# Design review: a minibinder against a Methylobacterium DUF6883 domain-containing protein

Target sequence: MRPGFDGRPDLVIPFPKLTHYLLHDQGAAPSKAKFFIGHGFDRRVPIVLAQALWRQASPENYQSVRIVPFGRNLVFEGPILTPHGTAPIILSVWHAPHDDPRHVARFVTAYPS

Starting minibinder, 67 residues: MRKLTKEERKEVAKIAERFLRALRKGKKTGDYEEAQEILQRAQRKFPNARVFDQAQEILDKAIKENN

The site on this DUF6883 protein has two parts. One runs from target Gln51 to Gln63 and is largely helical. The other, from target Glu77 to Ile89, consists of strand and loop. The binder's N-terminal loop lies against target Pro59, Glu60 and Tyr62. Its helix 1 presents Arg9, Ala13, Glu17 and Leu20 to the strand-and-loop surface, while its helix 3 meets target Arg55, Ser58 to Glu60, and Leu81.

All structures and binding outcomes here are computer predictions, not measurements. Each round makes substitutions in the binder and is compared with the baseline, the best design up to that point.

## Round 1: Val12Gln and Gln54Phe

Val12 in helix 1 only grazes target Pro79, while Gln54 in helix 3 rests against target Arg55 and Leu81. The variant is expected to be a stronger binder and becomes the baseline. Both new residues keep the same partners. An aromatic ring probably covers the leucine and the arginine's aliphatic stem better, though the two substitutions cannot be credited separately.

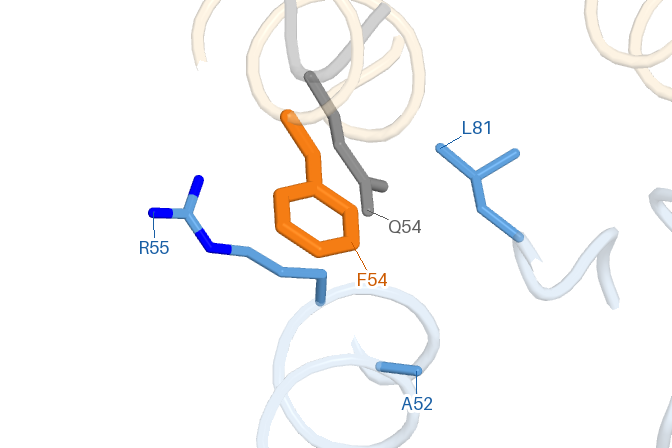
Gln54Phe beside target Ala52, Arg55 and Leu81, with the old side chain gray, the new one orange and target residues blue. Each close-up shows one of several predicted models, with close polar atoms joined by dashes; some don't hold up in repeat predictions, and the text doesn't count them.

## Round 2: Glu17Asn

Glu17 in helix 1 lies against target Thr86 and Ala87 and hydrogen-bonds to the latter's backbone. Predicted binding is far weaker with asparagine. The variant has no reliable placement on the target, perhaps because the shorter side chain cannot reach that backbone.

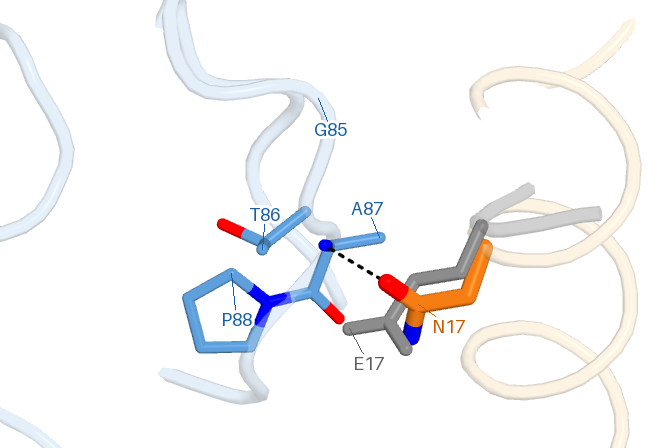
Glu17Asn beside target Gly85 to Pro88.

## Round 3: Leu4His and Arg9Ala

Leu4 in the N-terminal loop touches target Glu60. Arg9 in helix 1 forms a salt bridge with target Glu77 and hydrogen-bonds to its backbone. Replacing both gives much weaker predicted binding. His4 makes hydrogen bonds to target Glu60, Asn61 and Glu77, but Ala9 merely brushes target Pro79 and Ile89. Losing the arginine likely outweighs the new bonds.

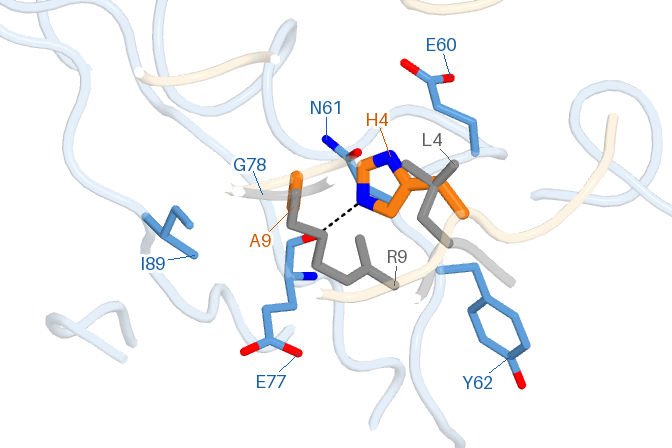
Leu4His and Arg9Ala with target Glu60, Asn61, Glu77 and Ile89.

## Round 4: Leu4Asn and Ala13Leu

Leu4 contacts target Glu60, and Ala13 in helix 1 sits against target Pro79 and Ile89. This pair is expected to make a far weaker binder. No dependable bound arrangement emerges. Leucine may be too bulky for the space at position 13, although Asn4 could also contribute.

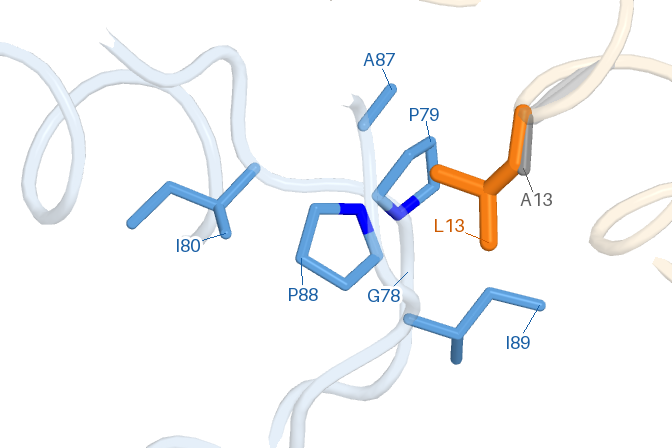
Ala13Leu, laid onto the earlier design's pose, near target Pro79, Ala87 and Ile89.

## Round 5: Asn48His

Asn48, in the loop before helix 3, makes only marginal contact with target Glu60. Predicted binding is weaker. Histidine is just as marginal there, so the contacts do not explain the result.

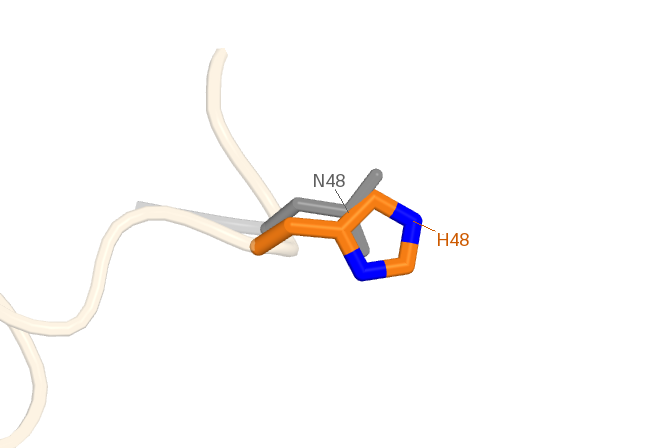
Asn48His, with no target residue close enough to draw.

## Round 6: Phe54Lys

Phe54 covers target Arg55 and Leu81. With lysine in its place, the design is expected to be a much weaker binder. Its position on the target becomes uncertain, plausibly because a positive charge beside the arginine replaces a broad nonpolar surface.

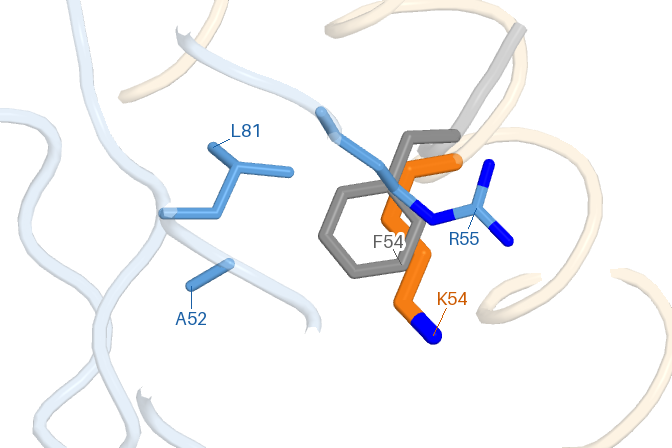
Phe54Lys beside target Ala52, Arg55 and Leu81.

## Round 7: Glu17Arg and Leu20Lys

Glu17 holds target Thr86 and Ala87, and Leu20, a turn further along helix 1, leans on target Gly85 and Thr86. Predicted binding falls sharply, and the complex cannot be modelled with confidence. Long cationic side chains may fit poorly on this uncharged stretch of loop, but neither substitution is isolated.

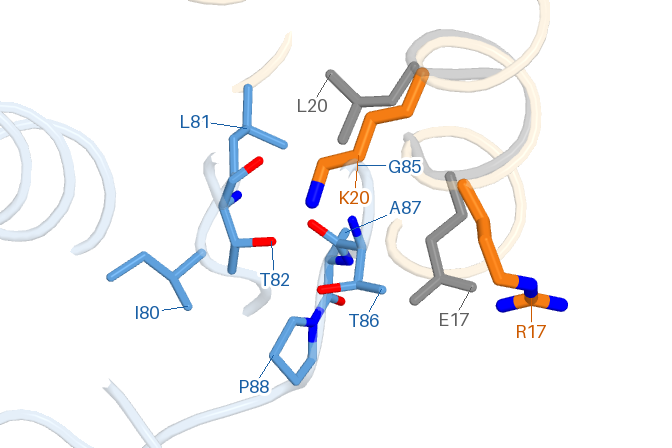
Glu17Arg and Leu20Lys, laid onto the earlier design's pose, near target Gly85, Thr86 and Ala87.

## Round 8: Ala13Ser and Ile63Ala

Ala13 touches target Pro79 and Ile89, whereas Ile63 in helix 3 has no consistent target partner. Predicted binding is stronger, and both substitutions enter the baseline. Ser13 stays against target Ile89 and adds a hydrogen bond to the backbone of target Ala87, while Ala63 remains without a partner. The new bond is the likelier cause, though an indirect effect from position 63 is possible.

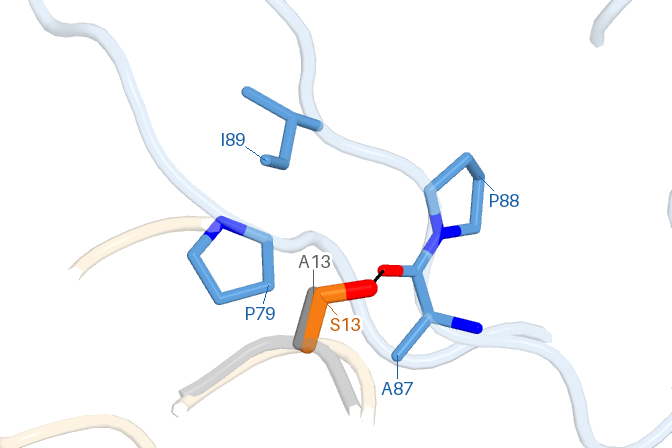
Ala13Ser among target Pro79, Ala87, Pro88 and Ile89.

## Round 9: Gln12Leu and Phe54Gln

Gln12 skims target Pro79, and Phe54 now contacts target Ala52 as well as Arg55 and Leu81. The result is expected to be a far weaker binder. Leu12 settles onto target Pro79, but Gln54 reaches only target Arg55 and Leu81. Closer packing at position 12 apparently cannot compensate for the missing ring.

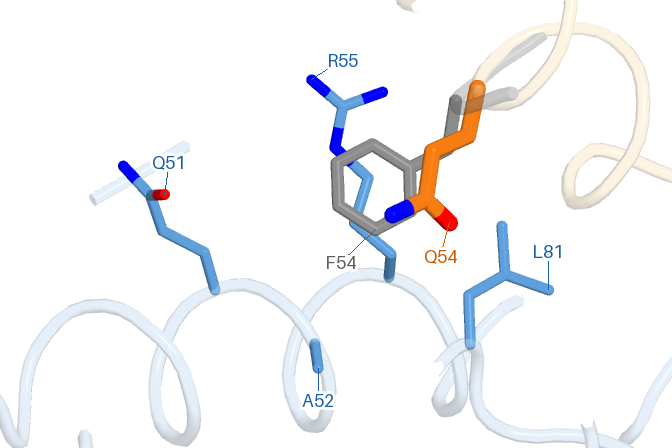
Phe54Gln with target Gln51, Ala52, Arg55 and Leu81.

## Round 10: Arg9Ala and Arg50Leu

Arg9 pairs with target Glu77. Arg50 in helix 3 lies against target Ser58 and Glu60, with its backbone hydrogen-bonded to the latter. Predicted binding is much weaker. Leu50 contacts target Arg55, Ser58 and Pro59, and its backbone bond moves to Ser58, while Ala9 loses the salt bridge. The parallel with round 3 points to Arg9, although neither round removes it alone.

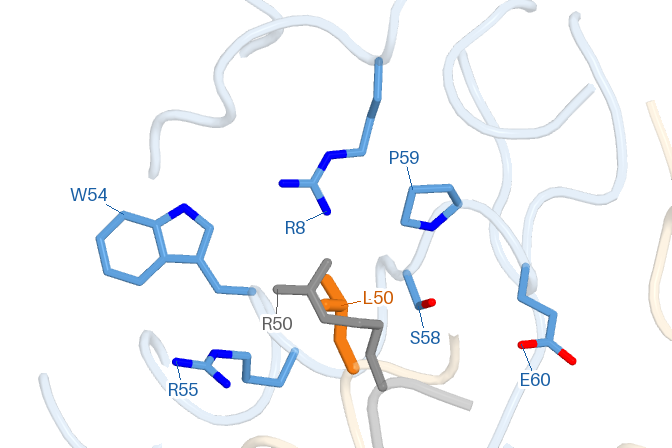
Arg50Leu near target Arg55, Ser58, Pro59 and Glu60.

## Round 11: Leu20Ala

Leu20 spans target Gly85 and Thr86. Trimming it to alanine greatly weakens predicted binding. Ala20 retains only the glycine contact, suggesting that this position needs enough bulk to cover the loop.

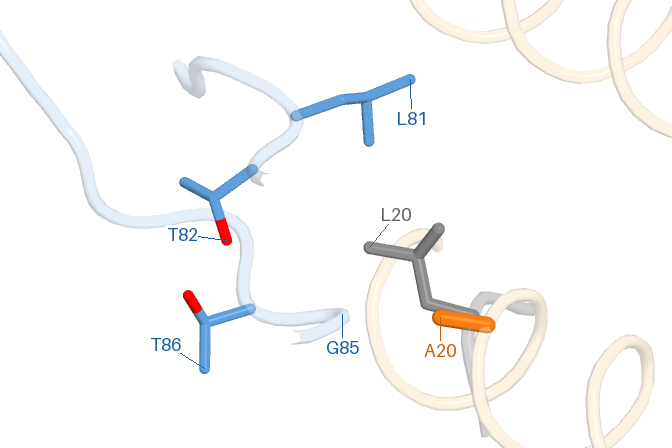
Leu20Ala with target Leu81, Thr82, Gly85 and Thr86.

## Round 12: Glu57Gln

Glu57 in helix 3 forms a salt bridge with target Arg55. The glutamine variant is expected to be a far weaker binder. Gln57 makes no lasting contact with the target. Since the two side chains are nearly the same size, the charge is probably what matters.

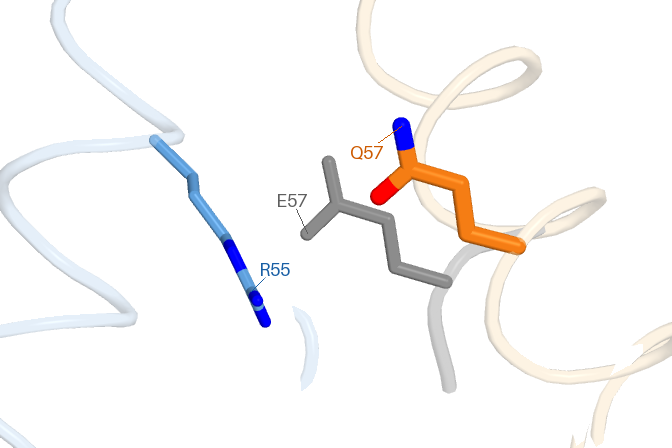
Glu57Gln beside target Arg55.

## Round 13: Leu4Asn

Leu4, which rests on target Glu60, now changes alone. Predicted binding is weaker. Asn4 keeps that contact, pairs its backbone with that of target Glu60 and hydrogen-bonds to target Asn61. Elsewhere, binder Phe54 trades target Leu81 for target Trp54, so the local gains may come at the cost of helix 3 packing.

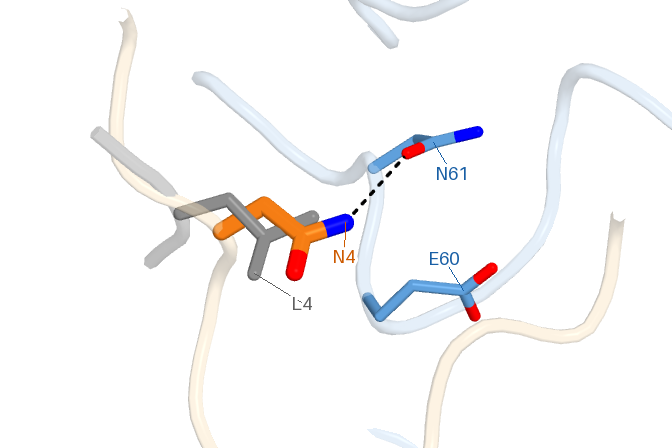
Leu4Asn beside target Glu60 and Asn61.

## Round 14: Arg24Ser

Arg24 in helix 1 just reaches target His84. Serine here is expected to give a weaker binder. Ser24 has no persistent target contact, but so faint a loss does not clearly account for the outcome.

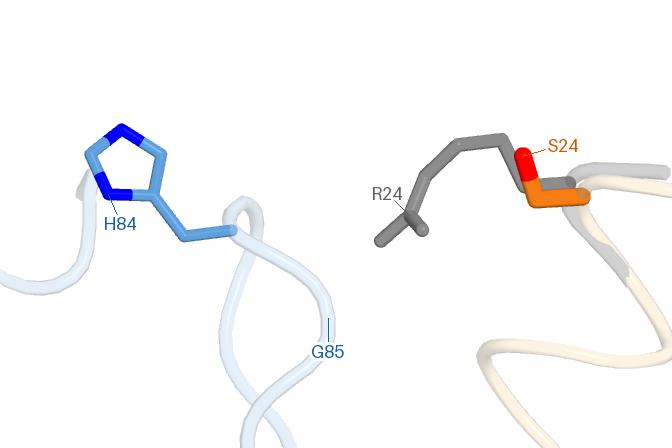
Arg24Ser near target His84 and Gly85.

## Round 15: Arg50Glu

Arg50 contacts target Ser58 and Glu60. Reversing its charge makes predicted binding stronger, and Glu50 joins the baseline. It keeps the target Ser58 contact and the backbone bond to target Glu60, and now also lies against target Arg55 in a salt bridge. The gain likely comes from placing a complementary charge near that arginine where there was a like one.

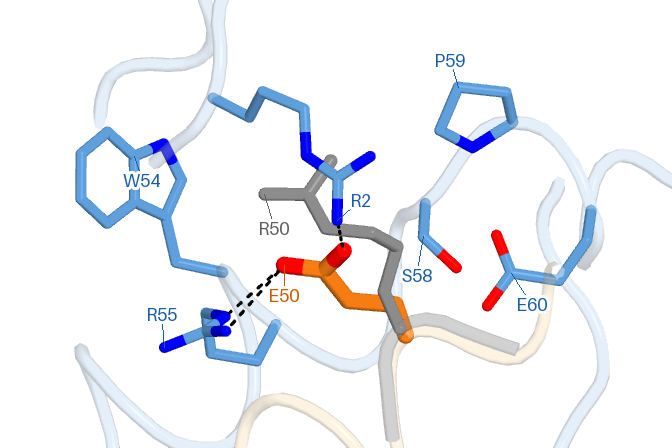
Arg50Glu with target Arg55, Ser58, Pro59 and Glu60.

## Round 16: Glu17Gln and Glu50Tyr

Glu17 bonds to the backbone of target Ala87, and Glu50 pairs with target Arg55. Predicted binding is weaker after the double change. Gln17 touches only target Thr86. Tyr50 rests on target Ser58 and Pro59 and keeps its backbone bond, but lacks the salt bridge, while binder Phe54 loses target Gln51. Removing either carboxylate could be responsible.

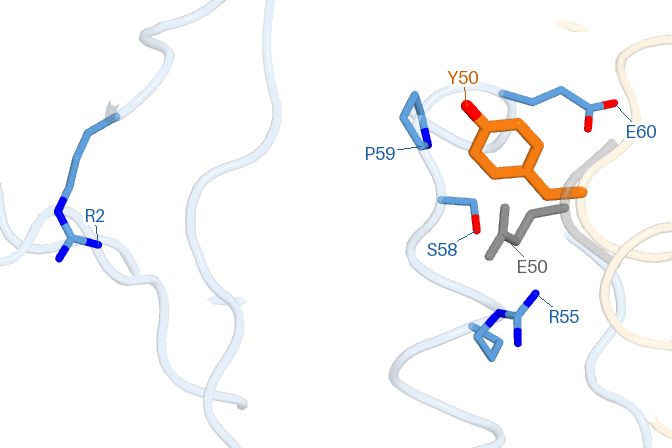
Glu50Tyr near target Arg55, Ser58, Pro59 and Glu60.

## Round 17: Leu20Lys and Glu50Asp

Leu20 covers target Gly85 and Thr86, while Glu50 engages target Arg55, Ser58 and Glu60. This variant is expected to be a much weaker binder, and it has no trustworthy docked structure. Lysine at position 20 is suspect, given round 7, but aspartate's shorter reach may also count.

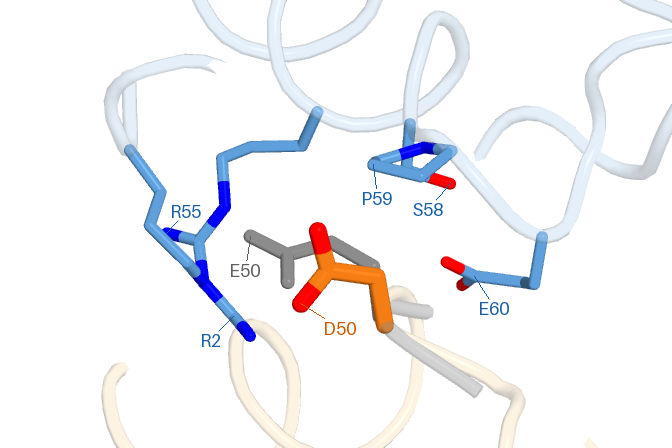
Glu50Asp, laid onto the earlier design's pose, near target Arg55, Ser58 and Glu60.

## Round 18: Leu20His

Histidine replaces the leucine over target Gly85 and Thr86. Predicted binding weakens. His20 touches target Leu81 and Gly85 but, like alanine, misses Thr86. A branched nonpolar side chain seems to suit this loop better than a polar ring.

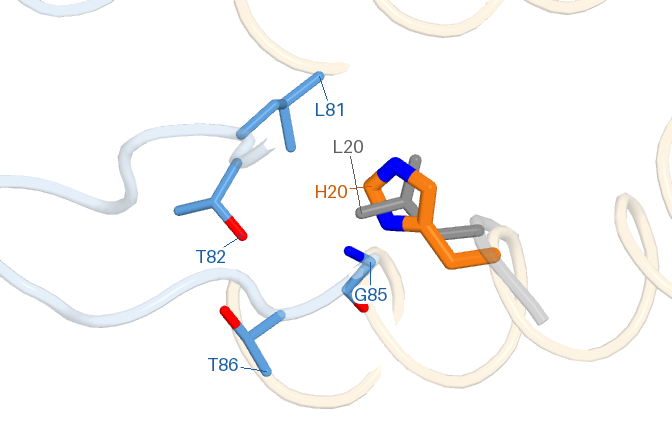
Leu20His with target Leu81, Thr82, Gly85 and Thr86.

## Round 19: Phe54Leu

In this baseline, Phe54 contacts target Gln51, Ala52, Arg55 and Leu81. The leucine variant is expected to be a weaker binder. Leu54 retains only the last two partners, and binder Glu50 loses its packing against target Arg55. Nonpolar character appears to do part of the job, with the ring's breadth supplying the rest.

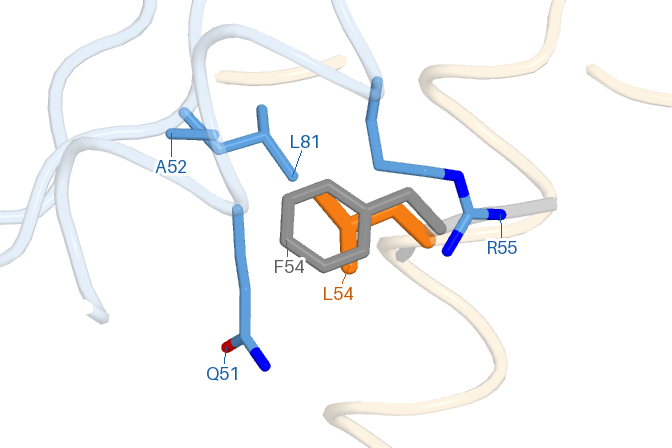
Phe54Leu among target Gln51, Ala52, Arg55 and Leu81.

## Final design: Val12Gln, Ala13Ser, Arg50Glu, Gln54Phe and Ile63Ala

The best design overall is the baseline from round 15: MRKLTKEERKEQSKIAERFLRALRKGKKTGDYEEAQEILQRAQRKFPNAEVFDFAQEILDKAAKENN

It carries the substitutions of rounds 1, 8 and 15. It is expected to be a far stronger binder than the starting design, and its interface is modelled with confidence.

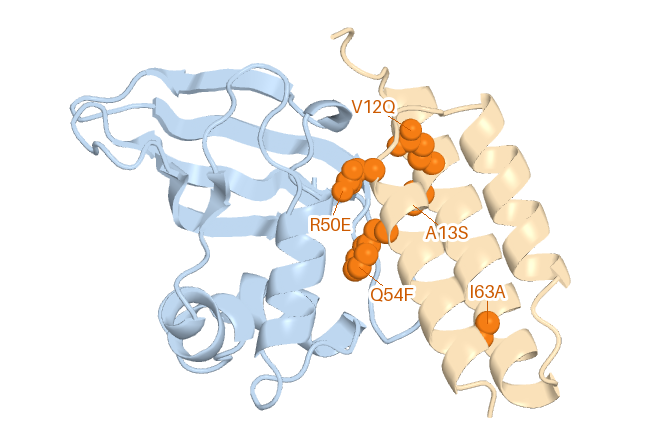
The final complex, with the target pale blue, the binder pale orange and side chains that differ from the start as orange spheres.

## What this target wants from a binder

On helix 3, the predictions favor surrounding target Arg55 with acidic and aromatic side chains. Binder Glu50 and Glu57 form salt bridges with it, while Phe54 lies against it and target Gln51, Ala52 and Leu81. Single substitutions support each of these choices. Binder Val51, never varied, adds nonpolar contact with target Pro79 and Leu81.

On helix 1, they favor arginine at position 9 for target Glu77, a small hydrogen-bonding residue at 13 and glutamate at 17 for the backbone of target Ala87, and leucine at 20 over target Gly85 and Thr86. The evidence for positions 9 and 13 comes only from paired substitutions.

The predictions disfavor shortening binder residues 9, 17 or 20, neutralizing 57, putting lysine or leucine at 54 or a polar residue at 20, and probably adding bulk at 13. They also favor keeping the peripheral Leu4, Arg24 and Asn48. At position 4, extra hydrogen bonds come with weaker predicted binding, so a new contact is best judged alongside what happens to the rest of the interface.